An arginine on a loop of bacterial methionine--tRNA ligase stood out in the site considered here. Its long side chain ends in a flat, positively charged group, so it can offer both a packing surface and a salt bridge. The binder was a nanobody, varied one candidate at a time, and each candidate was compared with the template, the best design up to that point. All structures and outcomes were computed predictions, and none was measured in a laboratory.

Target sequence: MARPIPGVLDVFSIHKKSCLGEVVVSEETETQEGESVESTALISFEDFTKVELRTARVLEVEPHPKADRLWLLKIDGGDEQRQIVAGVRSHYTADELLGKTIIVVWNLQPAKIRGVESRGMLLAVQDGEVVRLMGPDGKVAPGCRVG

Starting nanobody: QVQLQESGGGLVQAGGSLRLSCAASGGTIRILTVAWFRQAPGKAREFAAGIYPAVGYTDYEDSVKGRFTISRDNAKNTMYLQMNSLKPEDTAVYYCAADVSGSDMTTDTIGEIDYWGKGTQVTVSS

Here is the predicted structure of the unmutated complex.
């Protein structure tokens, strides 16, 4: 009688379908000394509190002038409007983004992406080929604390 | 301190395929901005492909779009460049590069890039 249930062993094969994107690979770094090496380093709660997350409303969406997979988003963070660059253009049309409330890492150091400054980073979930923006479960104002 | 090591180069016929690897240590490739650059004989080093996690973006130089695919395997802390439909003009030393700044890497910003590998030779014969 055959028991072809490979699922049990698949827990350690590759890329596992973990939505976390972490390398649950706990499987490969086996040489760390007898103890399975956890693939995700821990941070303290104090470190986490250094990150400022807030809700923001997408006010304007424009294509990036030099990159066909990037959007330029003008966002309202409640007390300030800013521009961010986001790589979700192959997943969202401008109409789908306009007016949406998203979650933004507000105190990220500015970065320059293909010649355009980005002052923050939106959060998104990637599940295989699917990408979805993170946002509140219901209607909220821009500029709310996320915690 | 991030250290990068390329492998996978070699000789291949035109039209063939090759996969380069860049293993990272001292840093986590999942969160770094990483890229491949290449330097053909007698030419300046130029950008080929990059992954920019802060904006969720991958980018390719026009001459390699559709033929090259950059990817990463977080479990192995390794970045890859899958090169298909290779042409003689793809002959070059290929370098992996990494940066912690969050900004993209381009041919014009080579001097600002934090970490480089030593390079691996790719030779495409006609």
């Amino acid at each position: 009688m055959a028991r072809p249930i490979p699922g049990v062993l698949d827990v350690f094969s590759i890329h596992k379908k973990s939505c976390l994107g972490e390398v649950v690979v706990s499987e490969e770094t086996e040489t760390q000394e007898g103890e399975s090496v956890e693939s995700t380093a821990l941070i303290s709660f104090e470190d986490f509190t250094k990150v400022e997350l807030r809700t923001a409303r997408v006010l304007e969406v424009e294509p990036h002038p030099k990159a066909d997979r990037l959007w330029l988003l003008k966002i309202d963070g409640g007390d300030e409007q800013r521009q961010i660059v986001a790589g979700v253009r192959s997943h969202y049309t401008a109409d789908e983004l306009l007016g949406k409330t998203i979650i933004v890492v507000w105190n990220l150091q500015p970065a320059k992406i293909r010649g355009v400054e980005s002052r923050g980073m939106l959060l998104a979930v990637q599940d295989g080929e699917v990408v979805r923006l993170m946002g509140p479960d219901g209607k909220v104002a821009p500029g709310c604390r996320v915690g | 301190q991030v250290q990068l090591q390329e492998s996978g180069g070699g000789l291949v016929q035109a039209g063939g395929s090759l996969r380069l690897s860049c293993a990272a240590s001292g840093g986590t490739i999942r969160i770094l901005t990483v890229a491949w650059f290449r330097q053909a004989p007698g030419k300046a080093r130029e950008f080929a492909a990059g992954i920019y996690p802060a904006v969720g973006y991958t980018d390719y130089e026009d001459s390699v779009k559709g033929r090259f695919t950059i990817s990463r395997d977080n479990a192995k802390n390794t970045m890859y460049l899958q090169m298909n439909s290779l042409k003689p003009e793809d002959t070059a030393v290929y370098y992996c590069a990494a940066d912690v700044s969050g900004s993209d890497m381009t041919t014009d910003t080579i001097g600002e890039i934090d970490y480089w590998g030593k390079g691996t030779q790719v030779t495409v014969s006609s």

Residues were numbered sequentially along each chain, not by an antibody scheme, which made that target arginine R114. Substitutions always refer to the nanobody. The starting design could not be placed on the target with confidence.

## Candidate 1: D104W

An aspartate in CDR3, with no reliably known partners, was replaced by tryptophan. Predicted binding was reduced. The nanobody's placement stayed uncertain, so no contact could explain why trading a negative charge for a large ring was unfavorable.

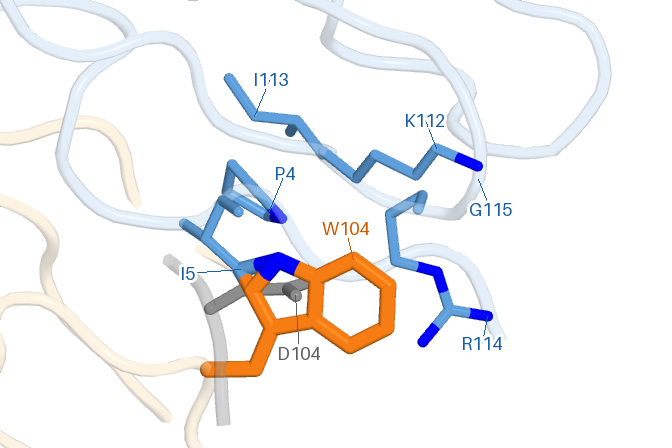
D104W near target residues K112, I113 and R114, with the old side chain gray, the new one orange and the target's residues blue. Each close-up shows one of several predicted models, with close polar atoms joined by dashes; some don't hold up in repeat predictions, and the text doesn't count them.

## Candidate 2: D104Y

The same unplaced aspartate became tyrosine. This too was predicted to impair binding, and the starting design remained the template. No dependable pose emerged, although losses with two aromatic residues suggested that aspartate's charge or small size was useful.

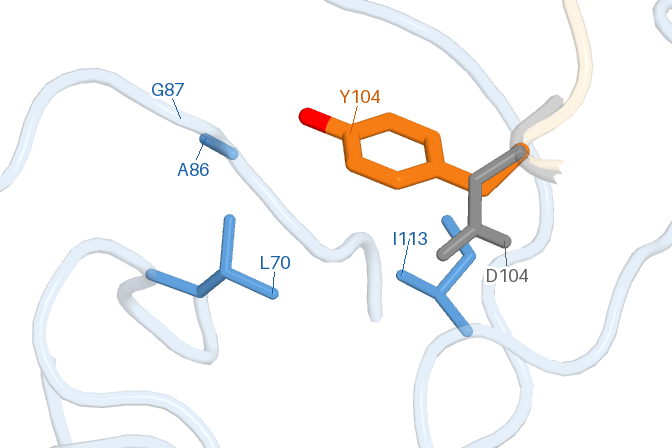
D104Y, with the old binder laid onto the new pose, near target residues L70, A86, G87 and I113.

## Candidate 3: Y52F

Y52 in CDR2, also without assignable contacts, lost its hydroxyl to become phenylalanine. The result was a predicted gain, and this candidate became the template. The nanobody now had a credible pose, with F52 against target R114. A less polar ring may have settled more easily along the arginine.

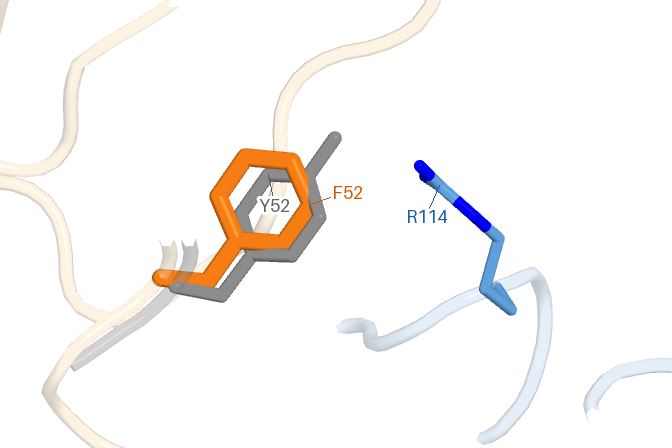
Y52F beside target residue R114.

## Candidate 4: G102Y

Tyrosine replaced a CDR3 glycine that only grazed target A111 and I113. Predicted binding was reduced, and glycine stayed. The pose became uncertain again, leaving it unclear whether the ring fitted poorly or the loop missed glycine's flexibility.

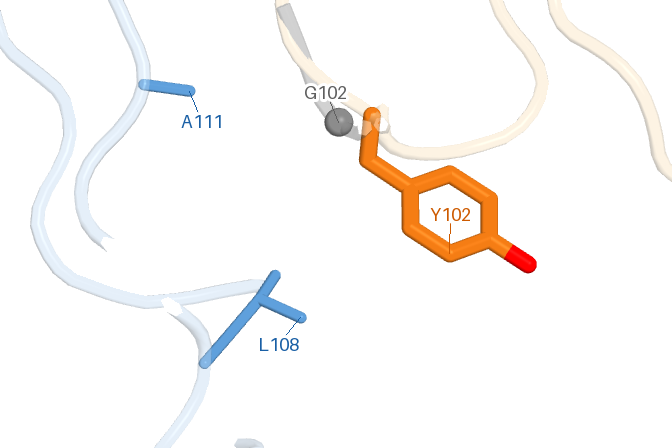
G102Y with target residues L108 and A111.

## Candidate 5: Y57S

Y57 in CDR2, which lay against target A67, R69, L70 and R114, was shortened to serine. The substitution was predicted to be severely damaging and was dropped. No trustworthy pose remained. Serine kept a hydroxyl but probably could not replace the broad surface of the ring.

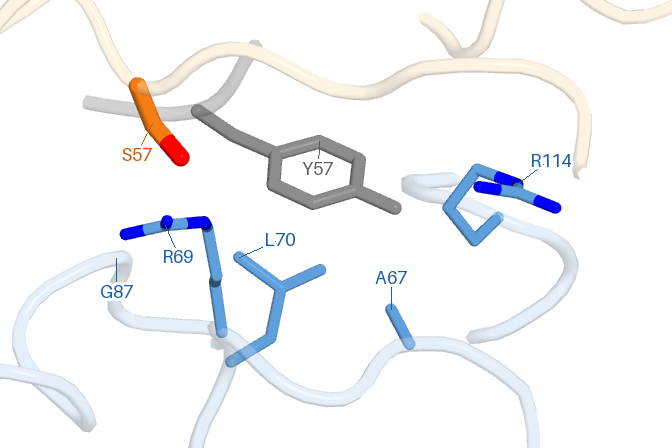
Y57S among target residues A67, R69, L70 and R114.

## Candidate 6: G56L

G56 in CDR2, in faint contact with target G87, became leucine. Predicted binding was greatly improved, giving a template with Y52F+G56L. The pose shifted, and L56 rested against target G87. A target glycine leaves its backbone exposed, and leucine plausibly covered that surface while also making CDR2 less flexible.

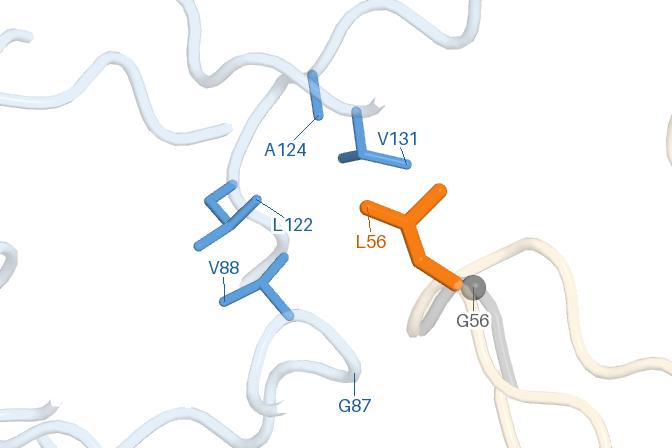
G56L with target residues G87, V88, L122, A124 and V131.

## Candidate 7: D59A+T106W

Alanine replaced D59 in CDR2, which leaned on target R114 and formed a salt bridge with it. Tryptophan replaced T106 in CDR3, which only brushed that arginine. The pair brought a large predicted loss and was discarded.

In a shifted pose, W106 met target R114 and binder S103 met target K112, but A59 had no steady partner. Binder F52 left target R114, binder D104 lost its salt bridge there, and binder L56 left target G87. Added bulk seemed a poor exchange for charge pairing, though neither substitution was tested alone.

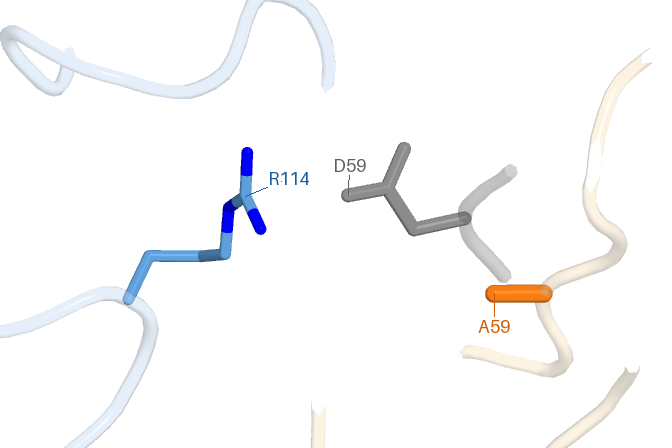
D59A beside target residue R114.

## Candidate 8: Y57G

Glycine removed the whole side chain that spanned target A67, R69, L70 and R114. Predicted binding was sharply reduced, so the template was kept. G57 merely skimmed target L70 and G87, and the pose moved. Binder L56 slid from target G87 to A124, while binder S103 and D104 lost their hydrogen bonds to target K112, though D104 now pressed against it. The ring apparently helped to position both binding loops.

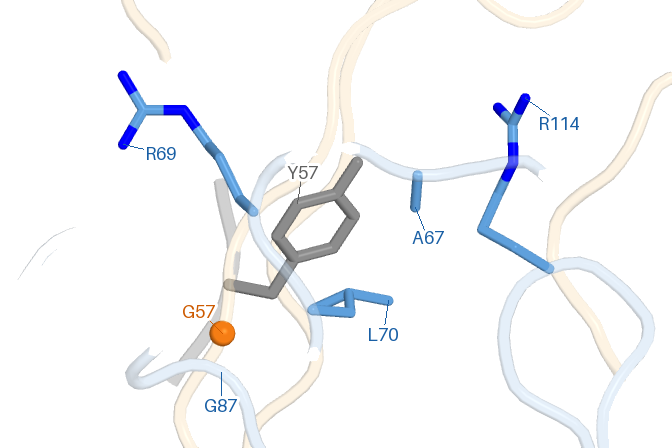
Y57G with target residues A67, R69, L70, G87 and R114.

## Candidate 9: Y57D

The same tyrosine, whose partners included the target arginines R69 and R114, was changed to negatively charged aspartate. This was predicted to impair binding severely. D57 formed salt bridges with both arginines and touched target L70, yet binder L56 lost target G87, and the backbone of binder M105 lost its hydrogen bond to target R114. Exposed salt bridges compete with water, and these probably could not repay the loss of the ring's packing.

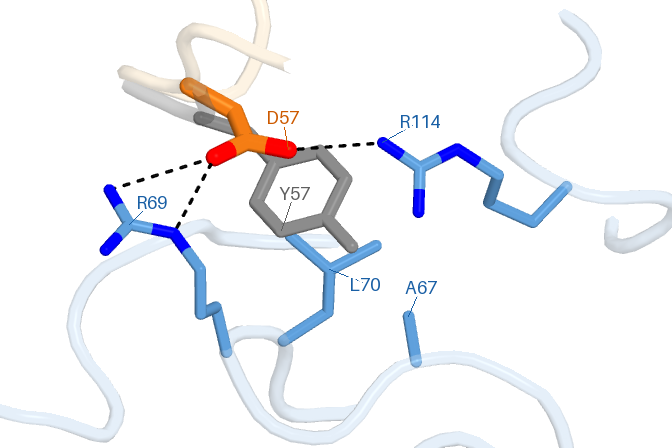
Y57D among target residues A67, R69, L70 and R114.

## Candidate 10: L56V+D104P

Valine replaced the leucine that covered target G87. Proline replaced D104, which had a backbone hydrogen bond with target K112, lay against target I113 and R114, and held R114 by a salt bridge and a hydrogen bond to its backbone. A large predicted loss followed, and neither substitution was retained.

The complex no longer had a reliable pose. Proline lacks both the charge and a backbone amide hydrogen, making it a plausible cause, but the shorter valine may have contributed.

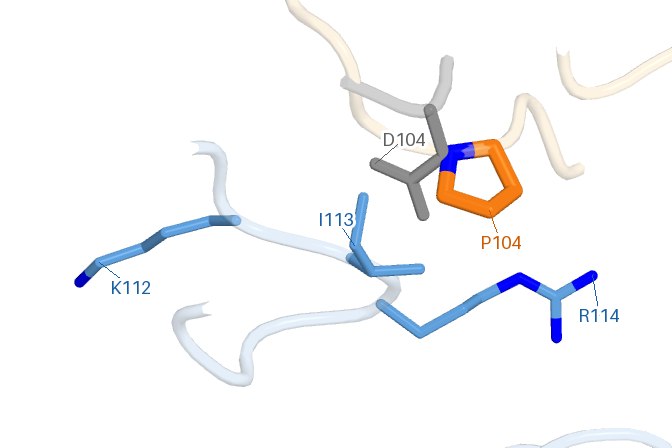
D104P with target residues K112, I113 and R114.

## Candidate 11: Y57I

Isoleucine took the place of the ring lying on target A67, R69, L70 and R114. Predicted binding was reduced, though less than with serine, glycine or aspartate. I57 contacted target L70 and G87. Binder V55, T58 and S103 gained contacts, but binder L56 and D59 lost their packing on target G87 and R114, respectively. Hydrophobic bulk seemed to do only part of the job of a flat ring.

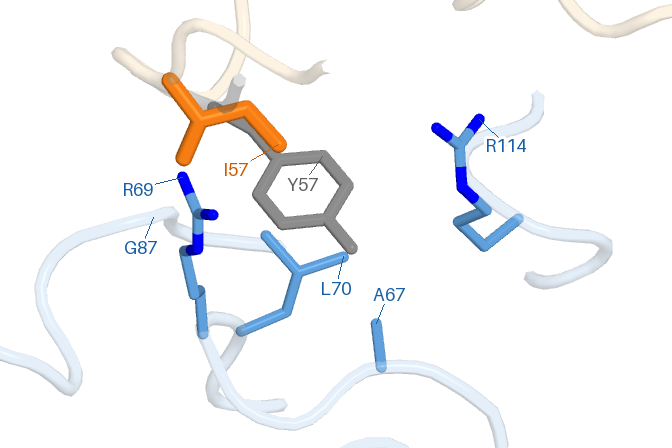
Y57I with target residues A67, R69, L70, G87 and R114.

## Candidate 12: V55Y

V55 in CDR2, which shared a backbone hydrogen bond with target G87 and sat against target I113, became tyrosine. The substitution was predicted to be damaging, and valine stayed. Y55 preserved both interactions, but binder S103 lost its hydrogen bond to the backbone of target K112. The larger side chain found no new partner and may have nudged CDR3.

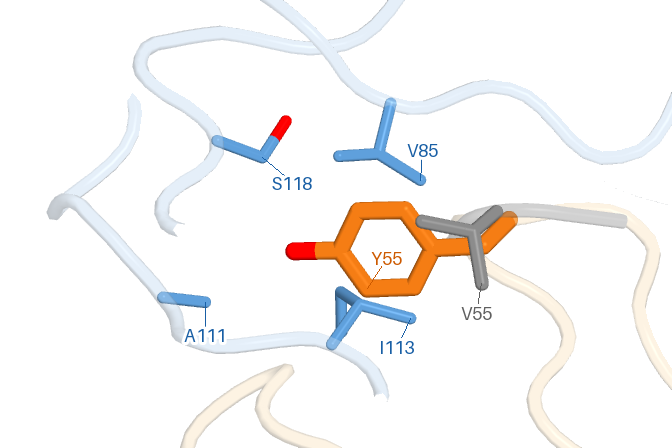
V55Y with target residues V85, A111, I113 and S118.

## Candidate 13: Y57F+G102W

Phenylalanine replaced the tyrosine on target A67, R69, L70 and R114, and tryptophan replaced the glycine that lightly touched target A111 and I113. The combination was predicted to be advantageous, and both substitutions entered the template.

F57 kept the tyrosine's partners. W102 spread across target L108, P110, A111, S118, G120 and M121 and hydrogen-bonded to the backbone of target Q109, while binder A54 gained contact with target M121. Tryptophan's broad rings and NH donor appeared well suited to this largely nonpolar patch, although this candidate alone could not divide the credit.

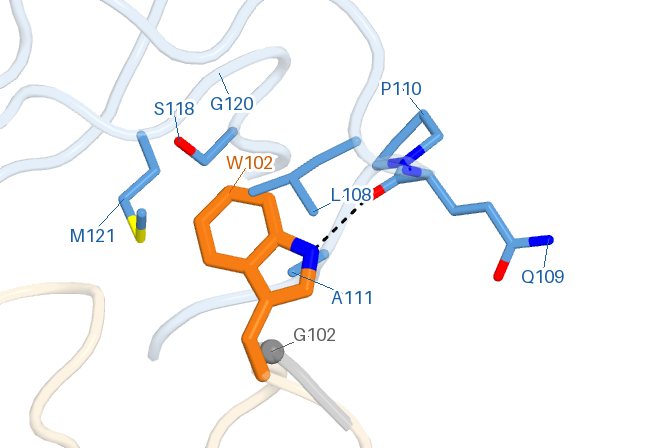
G102W with target residues L108, Q109, P110, A111, S118, G120 and M121.

## Candidate 14: W102S

The tryptophan covering the target patch around L108, P110 and M121 was exchanged for serine. Predicted binding was greatly reduced, and W102 was kept. S102 reached only target A111. Binder A54 lost target M121 and binder S103 lost its bond to target K112, while V55 and D104 picked up other contacts. Because F57 was unchanged, this comparison isolated the importance of W102, most likely as a filler of that patch.

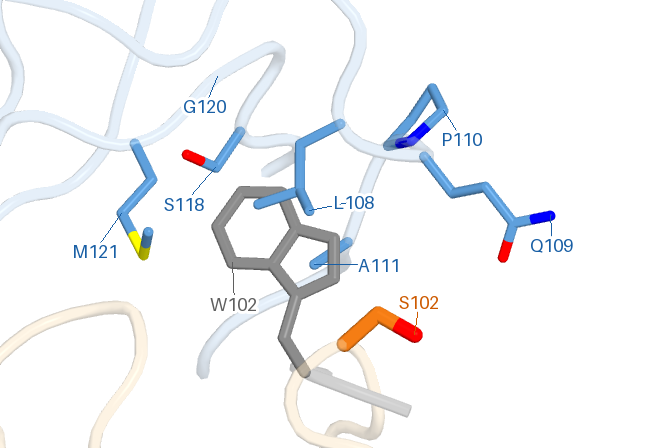
W102S with target residues L108, Q109, P110, A111 and M121.

## Candidate 15: A54S+W102Y

Serine replaced A54 in CDR2, which touched target M121, and tyrosine replaced W102, which covered the adjoining patch and bonded to target Q109. The outcome was a large predicted loss, leaving the template as it was. Y102 packed only against target L108, S54 made just glancing contacts, and binder F57 lost target A67, although V55 gained target V85. Tyrosine probably could not match tryptophan's shape, but the added polarity at position 54 may also have mattered.

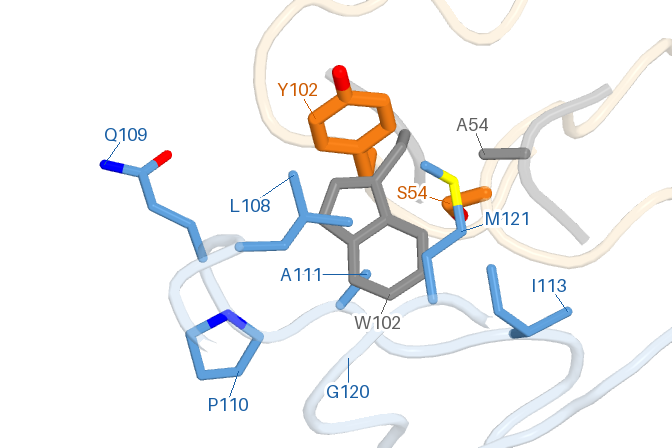
A54S+W102Y with target residues L108, Q109, P110, I113 and M121.

## Candidate 16: A54L

The alanine next to target M121 was enlarged to leucine. This was predicted to be strongly damaging and was not carried forward. L54 still met target M121, but binder W102 lost target G120. Leucine may have crowded the tryptophan, though so small a change in contacts did not fully explain the size of the loss.

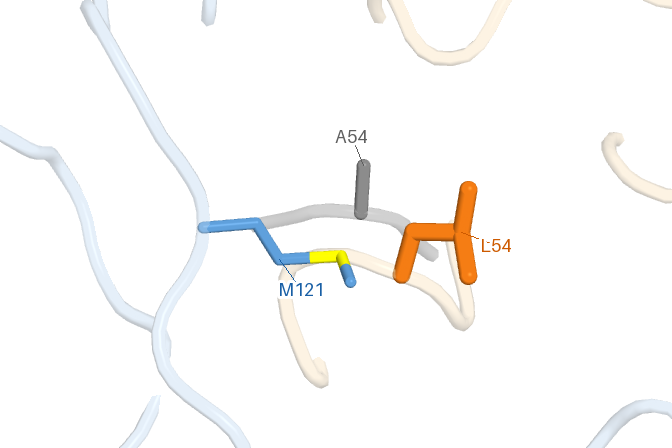
A54L beside target residue M121.

## The best design and what the predictions favored

Candidate 13, carrying Y52F+G56L+Y57F+G102W, was the best overall. Its predicted binding was greatly improved over the start, and its interface was modelled with confidence.

Final nanobody: QVQLQESGGGLVQAGGSLRLSCAASGGTIRILTVAWFRQAPGKAREFAAGIFPAVLFTDYEDSVKGRFTISRDNAKNTMYLQMNSLKPEDTAVYYCAADVSWSDMTTDTIGEIDYWGKGTQVTVSS

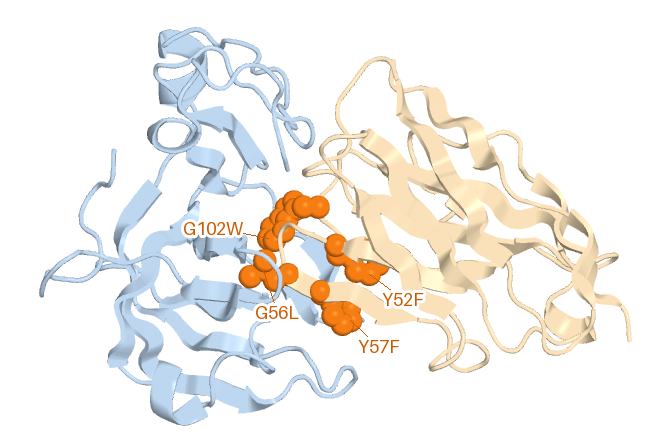
The whole final complex, with the target pale blue, the binder pale orange and the side chains that differ from the start as orange spheres.

The predictions favored a binder that surrounded target R114 with acidic residues at positions 59 and 104 and an aromatic ring at 57. That ring, phenylalanine or tyrosine, also covered target A67, R69 and L70. Phenylalanine was preferred to tyrosine at binder position 52, although it was not among the final contacts.

They also favored nonpolar side chains sized to their surroundings: tryptophan at 102 for the patch around target L108, P110 and M121, leucine at 56 against target G87 and Q126, valine at 55 against target I113, and a small alanine at 54 beside target M121. Hydrogen bonds involving the backbone completed the interface, linking binder V55 to target G87, binder S103 and D104 to target K112, and binder D104 and M105 to target R114.

The changes to avoid, on these predictions, were small, acidic or branched residues at binder position 57, serine or tyrosine at 102, extra bulk at 54 or 55, and aromatic residues at 104. The pairs D59A+T106W, L56V+D104P and A54S+W102Y were also disfavored. A new contact was generally not worth having when it came at the expense of established ones.